User: The target is a DNA binding HTH domain-containing protein from Acidobacteriota: MPEADVNLDSQLQQVIEELLAHGISLDLAKKEFEKKYIVGAVKRSSGNLGRAASSLGIHRNTLRNKVGLLNIRLPRDQYRFAVSPDIAKRK

The starting nanobody, numbered sequentially along its chain, is: QWQLVESGGGLVQAGGSLRLSCTASGFTVGSVTMGWYRQTAGNEREWVAFITLLGFIFYADSVKGRFTISRDNAKNTVYLQMNSLKPEDTAVYYCAAFDVLRGDSSWGQGTPVTVSS

A model of the two together, with the target as the first chain:
Amino acid sequence: MPEADVNLDSQLQQVIEELLAHGISLDLAKKEFEKKYIVGAVKRSSGNLGRAASSLGIHRNTLRNKVGLLNIRLPRDQYRFAVSPDIAKRK
Amino acid sequence: QWQLVESGGGLVQAGGSLRLSCTASGFTVGSVTMGWYRQTAGNEREWVAFITLLGFIFYADSVKGRFTISRDNAKNTVYLQMNSLKPEDTAVYYCAAFDVLRGDSSWGQGTPVTVSS
Repeated sequence: MPEADVNLDSQLQQVIEELLAHGISLDLAKKEFEKKYIVGAVKRSSGNLGRAASSLGIHRNTLRNKVGLLNIRLPRDQYRFAVSPDIAKRK
Repeated sequence: QWQLVESGGGLVQAGGSLRLSCTASGFTVGSVTMGWYRQTAGNEREWVAFITLLGFIFYADSVKGRFTISRDNAKNTVYLQMNSLKPEDTAVYYCAAFDVLRGDSSWGQGTPVTVSS
């Protein structure tokens, strides 16, 4: 049943097996995982790249370079509800 | 029982767009890996795009930048947005769902797409 015990290890193993079955290269798999990790950190930091970089254990400039190289869309859409730069103040 | 119903196929001119839909019943689309596959006459079915249960998205090289897979959990539906269509995209397109852990899988009936020059 879908709502029973969710086992993160088994879910990850399922994903890995499906990537392998589709012939996804290790390099592409690593890049896509890194994208999700970075997006998650930026979201948890409410779009603050300095805080996101700190939580990822990397320098802000390194994060900015990774965002560009991985074609990561920053969560500017969170600013789009906001009418001003003051939206960086959380609710 | 898992069931998948595709729709949205048809005839379109090269350079045009189509959006395929795949509505699931018997399971939640967000709980399994979902994908789009296509088959031309005399050839094996090939994967086009898939989205894993954890939301990783992958595309075949031949469609990168032109096709987008997405899912709408509220409608229990997975989409394939196909832009900049080429005659070589002509095929029967199938939606599929996989749960490797439970050994379950399901395929739709297929929806034909014809791209004319």

Model: Every structure and binding outcome here is a computer prediction rather than a measurement.

User: In the binder, Phe58 rests against target Leu19, Ile24, Leu28 and Glu32, and Asp99 hydrogen-bonds to target Gln14. What does Phe58→Tyr/Asp99→Gly do?

Model: The design is predicted to bind worse, so the start remains the parent sequence. No reliable binding geometry emerges. A hydroxyl may suit the largely nonpolar patch poorly, and glycine has no side chain to offer target Gln14, but either substitution could be responsible.

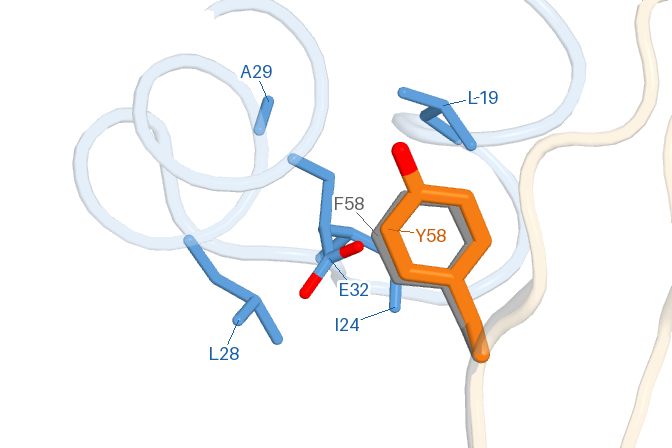
Phe58→Tyr overlaid on the parent's pose near target Leu19, Ile24, Leu28 and Glu32, with the old side chain gray, the new one orange and target residues blue. The close-ups each come from a single predicted structure, whose polar contacts are dashed; the text follows the consensus of the predictions, so the two can differ.

User: What about Phe56→Leu/Val100→Asp? Phe56 touches target Val15, Glu32, Phe33 and Lys36, while Val100 lies against target Glu17 and Glu18.

Model: It ranks far worse and cannot be placed confidently on the target. Leucine may cover less surface than the ring, and aspartate would bring negative charge beside the glutamates.

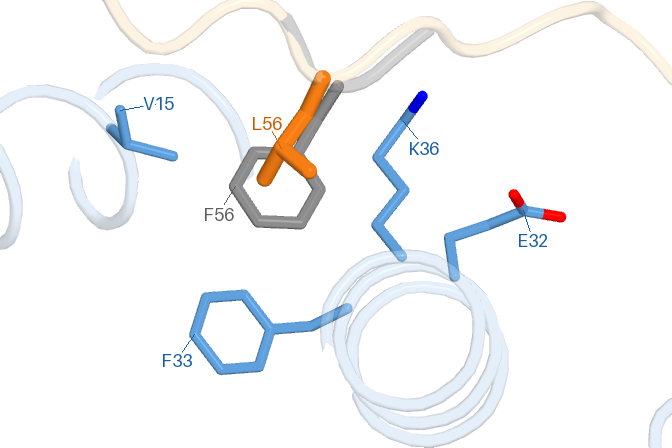
Phe56→Leu beside target Val15, Glu32, Phe33 and Lys36.

User: And Val100→Asn alone, next to those same glutamates?

Model: It ranks about the same and is not kept. Asn100 hydrogen-bonds to target Gln14 and Glu18, so polar contacts apparently make up for valine's packing without adding anything more.

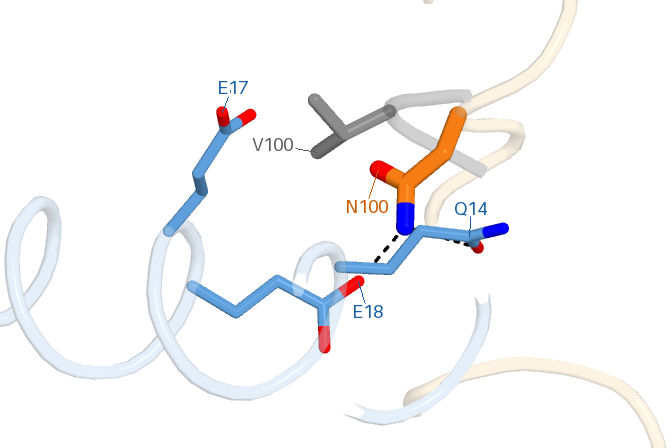
Val100→Asn with target Gln14, Glu17 and Glu18.

User: Binder Val32 in CDR1 and Asp104 in CDR3 have no consistent contact with the target. How does Val32→Tyr/Asp104→Phe fare?

Model: It is a better predicted binder and becomes the parent sequence. Tyr32 meets target Met1 and hydrogen-bonds to the backbone of target Pro2, a residue Phe104 also touches. Binder Val100 now reaches target Ala21, although binder Asp99 sits near the like charge of target Glu18. The rings probably help by extending the interface to the target's N-terminus, but their separate contributions are unknown.

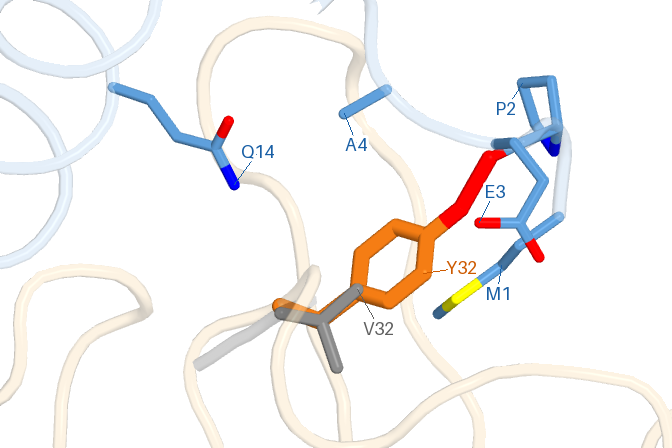
Val32→Tyr near target Met1, Pro2, Glu3, Ala4 and Gln14.

User: Leu54, in the binder's CDR2, leans on target Gln11 and Val15. What happens with Leu54→Asp?

Model: This design is predicted to bind far worse, with no dependable pose. The likely reason is that a carboxylate is costly to pull out of water and gains little from lying against a valine.

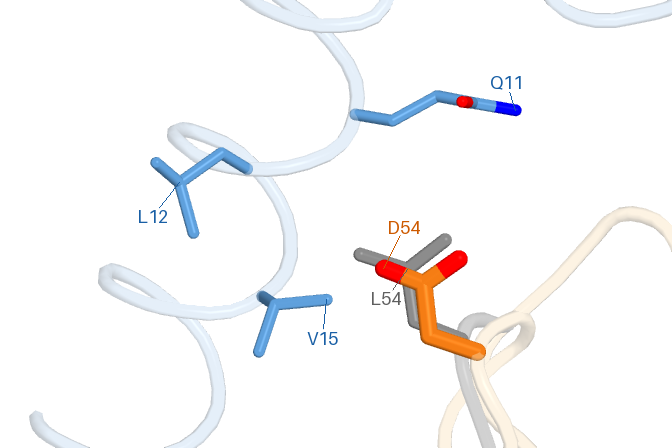
Leu54→Asp overlaid on the parent's pose beside target Gln11, Leu12 and Val15.

User: How about Tyr32→Glu, replacing the ring that contacts target Met1 and Pro2?

Model: It ranks worse. Glu32 finds no lasting partner, and binder Val100 loses its contact with target Glu17 and its backbone hydrogen bond to target Glu18. This suggests that tyrosine both holds the N-terminus and helps seat CDR3.

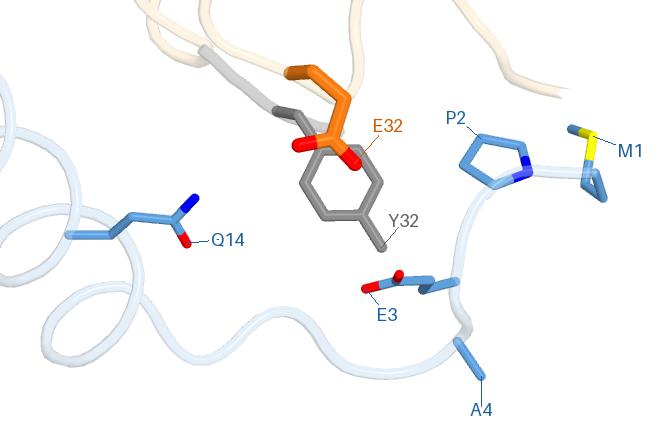
Tyr32→Glu near target Met1, Pro2, Glu3, Ala4 and Gln14.

User: Binder Ser31 grazes target Ala4 and Gln14, and Phe50 in CDR2 sits against target Leu19, His22 and Ile24. What comes of Ser31→Trp/Phe50→Tyr?

Model: The result is a far poorer predicted binder whose placement is uncertain. Tryptophan may be too bulky for its site, or the tyrosine hydroxyl may be buried without a partner. The pair cannot distinguish these explanations.

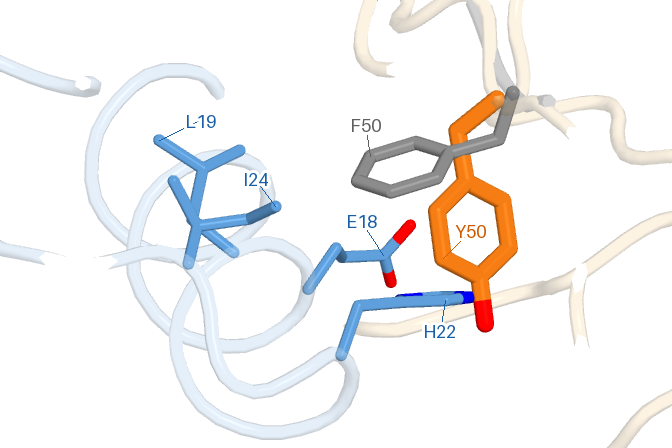
Phe50→Tyr overlaid on the parent's pose near target Glu18, Leu19, His22 and Ile24.

User: Binder Asp99 touches target Gln14 and lies close to the target's negative Glu18. What does Asp99→Tyr change?

Model: Predicted binding is essentially unchanged, so aspartate stays. Tyr99 still touches target Gln14 and hydrogen-bonds to target Asp5. Binder Leu101 gains a backbone hydrogen bond to target Gln14, while binder Val100 loses its own to target Glu18. The gains and losses may simply cancel.

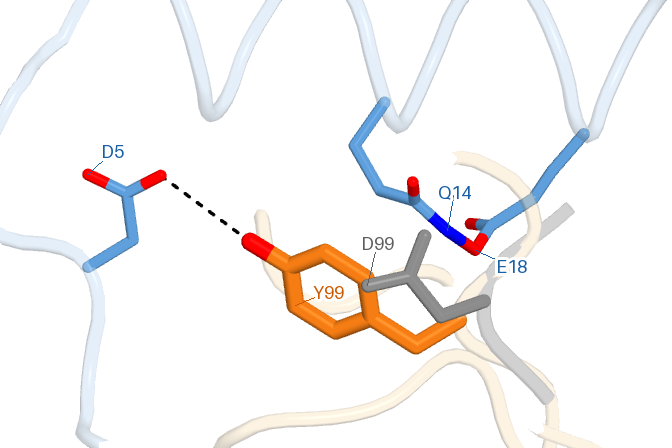
Asp99→Tyr with target Asp5, Gln14 and Glu18.

User: And Leu54→Gly/Ser106→Tyr? Leu54 covers target Gln11 and Val15, whereas Ser106 in CDR3 makes no stable contact.

Model: It ranks far worse, and no convincing complex is predicted. Losing leucine's nonpolar surface would explain both this result and that of Leu54→Asp, although Tyr106 could contribute.

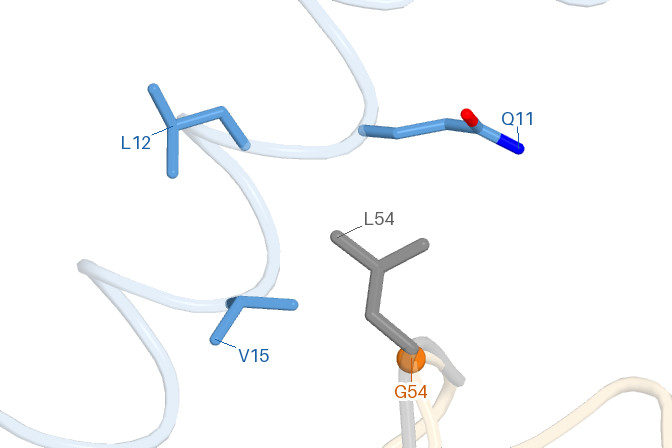
Leu54→Gly beside target Gln11, Leu12 and Val15.

User: Tyr32→Arg/Phe50→Ser changes the ring at target Met1 and Pro2 and the one at target Leu19, His22 and Ile24. How does it compare?

Model: It is predicted to bind worse, and the nanobody shifts. Arg32 forms a salt bridge with target Glu18, but Ser50 only brushes target His22 and Ile24. Binder Ser31 and Thr33 gain contacts, while binder Trp47 lets go of target His22 and binder Phe56 of target Val15. The new contacts seem unable to replace the lost aromatic packing.

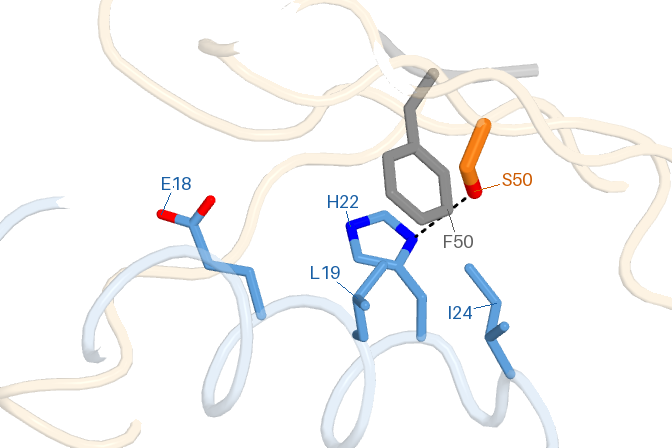
Phe50→Ser, from the paired design, with target Glu18, Leu19, His22 and Ile24.

User: What does Phe50→Ser do by itself at that patch?

Model: Alone, it ranks far worse and yields no trustworthy pose. Serine is probably too small and polar to cover the patch. The milder drop in the paired design suggests that Arg32 partly compensates, perhaps through its salt bridge.

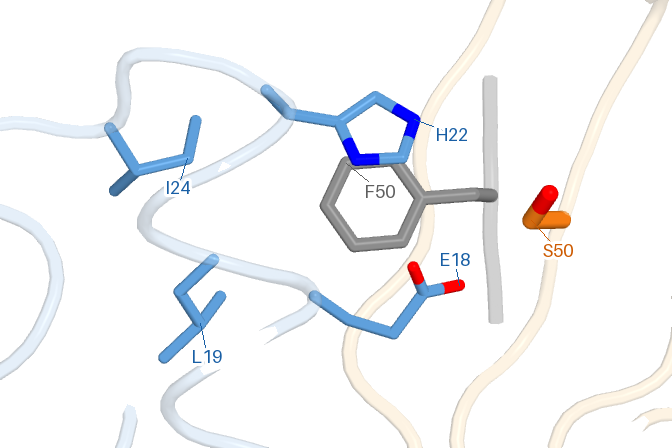
Phe50→Ser alone, with target Glu18, Leu19, His22 and Ile24.

User: And Phe50→Val, facing the same target Leu19, His22 and Ile24?

Model: This too is a far poorer predicted binder, with no well-defined position on the target. Since valine is nonpolar, hydrophobicity alone appears insufficient. The site probably needs the reach and flat face of the ring.

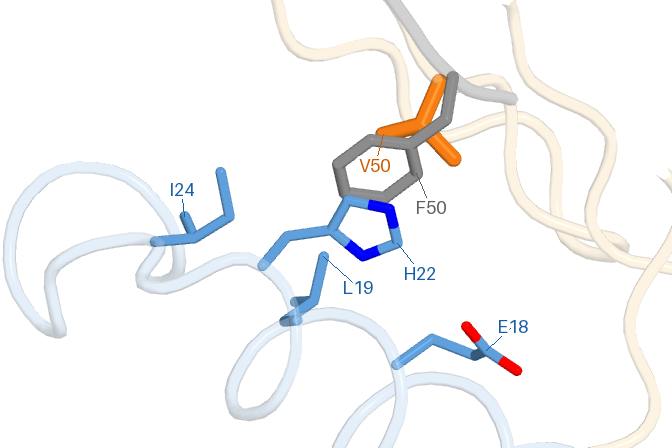
Phe50→Val with target Glu18, Leu19, His22 and Ile24.

User: Phe98, in the binder's CDR3, presses against target Glu18 and His22. What is the effect of Phe98→Thr?

Model: The design is predicted to bind better and becomes the parent sequence, retaining Tyr32 and Phe104. Thr98 hydrogen-bonds to target Glu18. Backbone hydrogen bonds also appear between binder Ser31 and target Gln14 and between binder Asp99 and target Glu18, and binder Leu101 gains contact with target Gln14. A small hydroxyl side chain plausibly suits the carboxylate better than a ring does, and may let the loops settle closer.

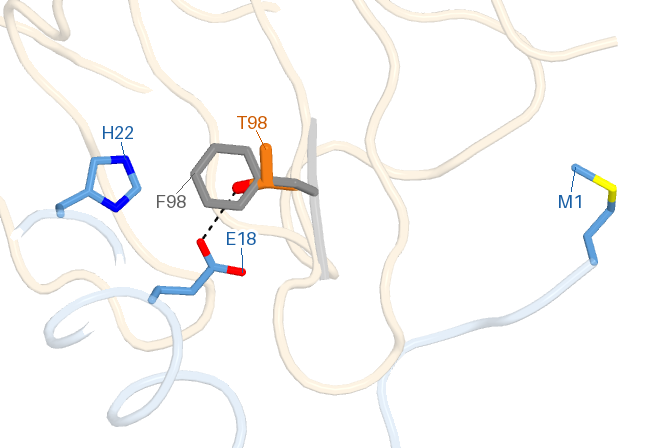
Phe98→Thr with target Met1, Glu18 and His22.

User: Binder Gly55 makes a backbone hydrogen bond to target Lys36, and Leu101 lies along target Gln13, Gln14 and Glu17. How does Gly55→Pro/Leu101→Ile rank?

Model: It ranks far worse. Both positions keep their contacts, so those do not explain the drop, though binder Ser31 and Arg102 lose hydrogen bonds to target Gln14. Proline's rigidity or isoleucine's branching near the backbone might strain a loop.

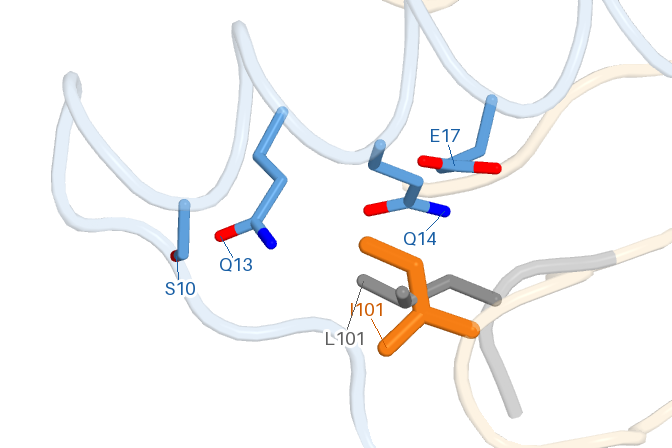
Leu101→Ile beside target Ser10, Gln13, Gln14 and Glu17.

User: What about Tyr32→Ser/Asp99→Lys? Tyr32 hydrogen-bonds to the backbone of target Pro2, and Asp99 to target Gln14 and, through its backbone, to the similarly charged Glu18.

Model: It is a poorer predicted binder. Ser32 has no steady partner, Lys99 only skims target Glu18, and binder Ser31 and Arg102 lose their bonds to target Gln14. Reversing the charge produces no salt bridge, so there seems to be little to offset the lost hydrogen bonds.

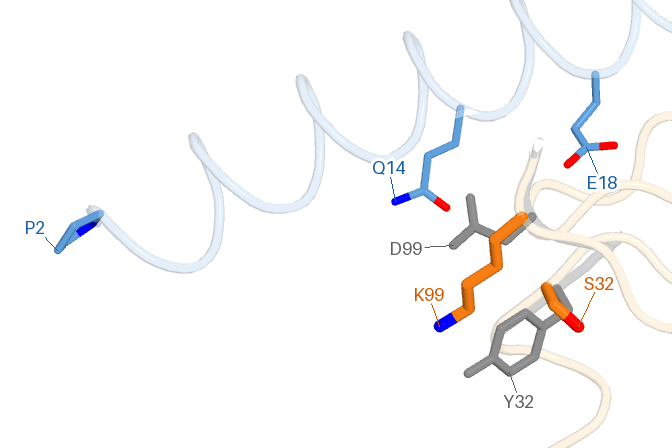
Tyr32→Ser/Asp99→Lys with target Pro2, Gln14 and Glu18.

User: Binder Thr33 touches target Glu18, and Phe50 still covers target Leu19, His22 and Ile24. What follows from Thr33→Lys/Phe50→Leu?

Model: It is predicted to bind far worse. Lys33 touches target Glu18 without forming a salt bridge, and Leu50 retains only target His22. Binder Phe58 picks up target Ala29, but binder Ser31, Trp47 and Asp99 lose hydrogen bonds. Incomplete coverage by leucine would fit the serine and valine results, though lysine may share the blame.

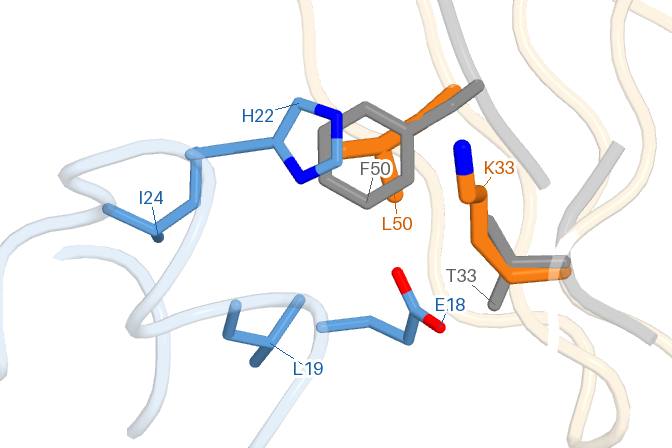
Thr33→Lys/Phe50→Leu with target Glu18, Leu19, His22 and Ile24.

User: Gly26, in the binder's CDR1, has no regular contact with the target. What does Gly26→Ala do?

Model: It ranks about level with the parent sequence and is not carried forward. Ala26 makes glancing contact with target Met1, probably too little to matter.

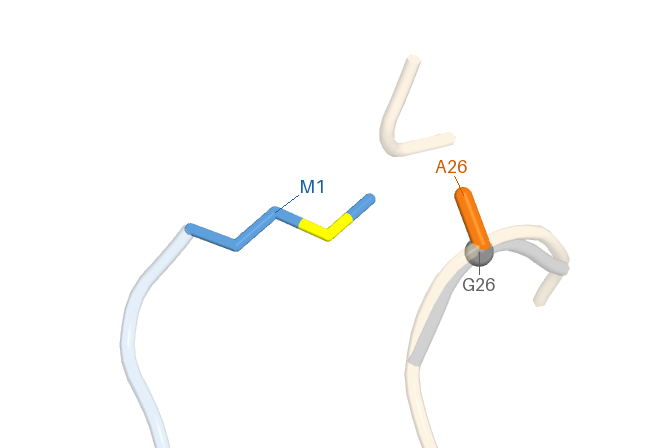
Gly26→Ala near target Met1.

User: And Phe50→Ser/Thr98→Tyr, replacing the ring on target Leu19, His22 and Ile24 and the threonine bonded to target Glu18?

Model: It ranks far worse, with no credible pose. Phe50→Ser already causes a large drop alone, so the effect of Tyr98 is unclear, except that it does not rescue the design.

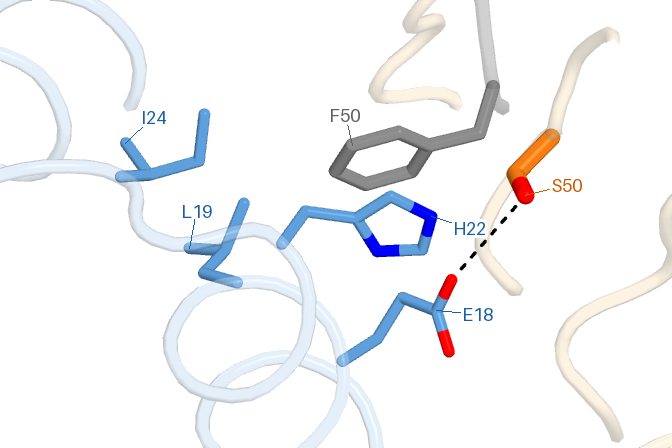
Phe50→Ser beside target Glu18, Leu19, His22 and Ile24.

User: Which design ranks best overall, and what does this target want from a binder?

Model: The best carries Val32→Tyr/Phe98→Thr/Asp104→Phe. It is predicted to bind far better than the start, with moderate confidence in the modelled interface.

Its sequence is: QWQLVESGGGLVQAGGSLRLSCTASGFTVGSYTMGWYRQTAGNEREWVAFITLLGFIFYADSVKGRFTISRDNAKNTVYLQMNSLKPEDTAVYYCAATDVLRGFSSWGQGTPVTVSS

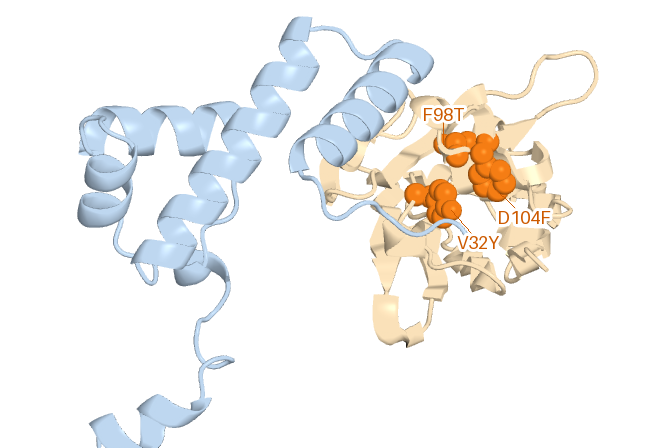
The final complex, with the target pale blue, the binder pale orange and side chains that differ from the start as orange spheres.

The predictions favor a hydrophobic CDR2. The clearest requirement is phenylalanine at binder position 50, over target Leu19, His22 and Ile24, followed by leucine at 54 against target Val15. Binder Phe56 and Phe58 extend this surface and look worth keeping, though the evidence comes from paired substitutions. Framework Tyr37 and Trp47 hydrogen-bond to target His22 but are never varied.

Around target Gln14 and Glu18, the predictions favor hydrogen bonding, notably from a small polar threonine at binder position 98. Positions 99 and 100 tolerate tyrosine and asparagine, respectively. At the target's N-terminus, binder Tyr32 and Phe104 are favored as a pair, though only Tyr32 keeps a clear contact in the final complex.

They disfavor shrinking binder Phe50, putting aspartate at 54 or glutamate at 32, and combining Pro55 with Ile101. No design that places a positive charge near target Glu18 ranks better, although each also carries another substitution.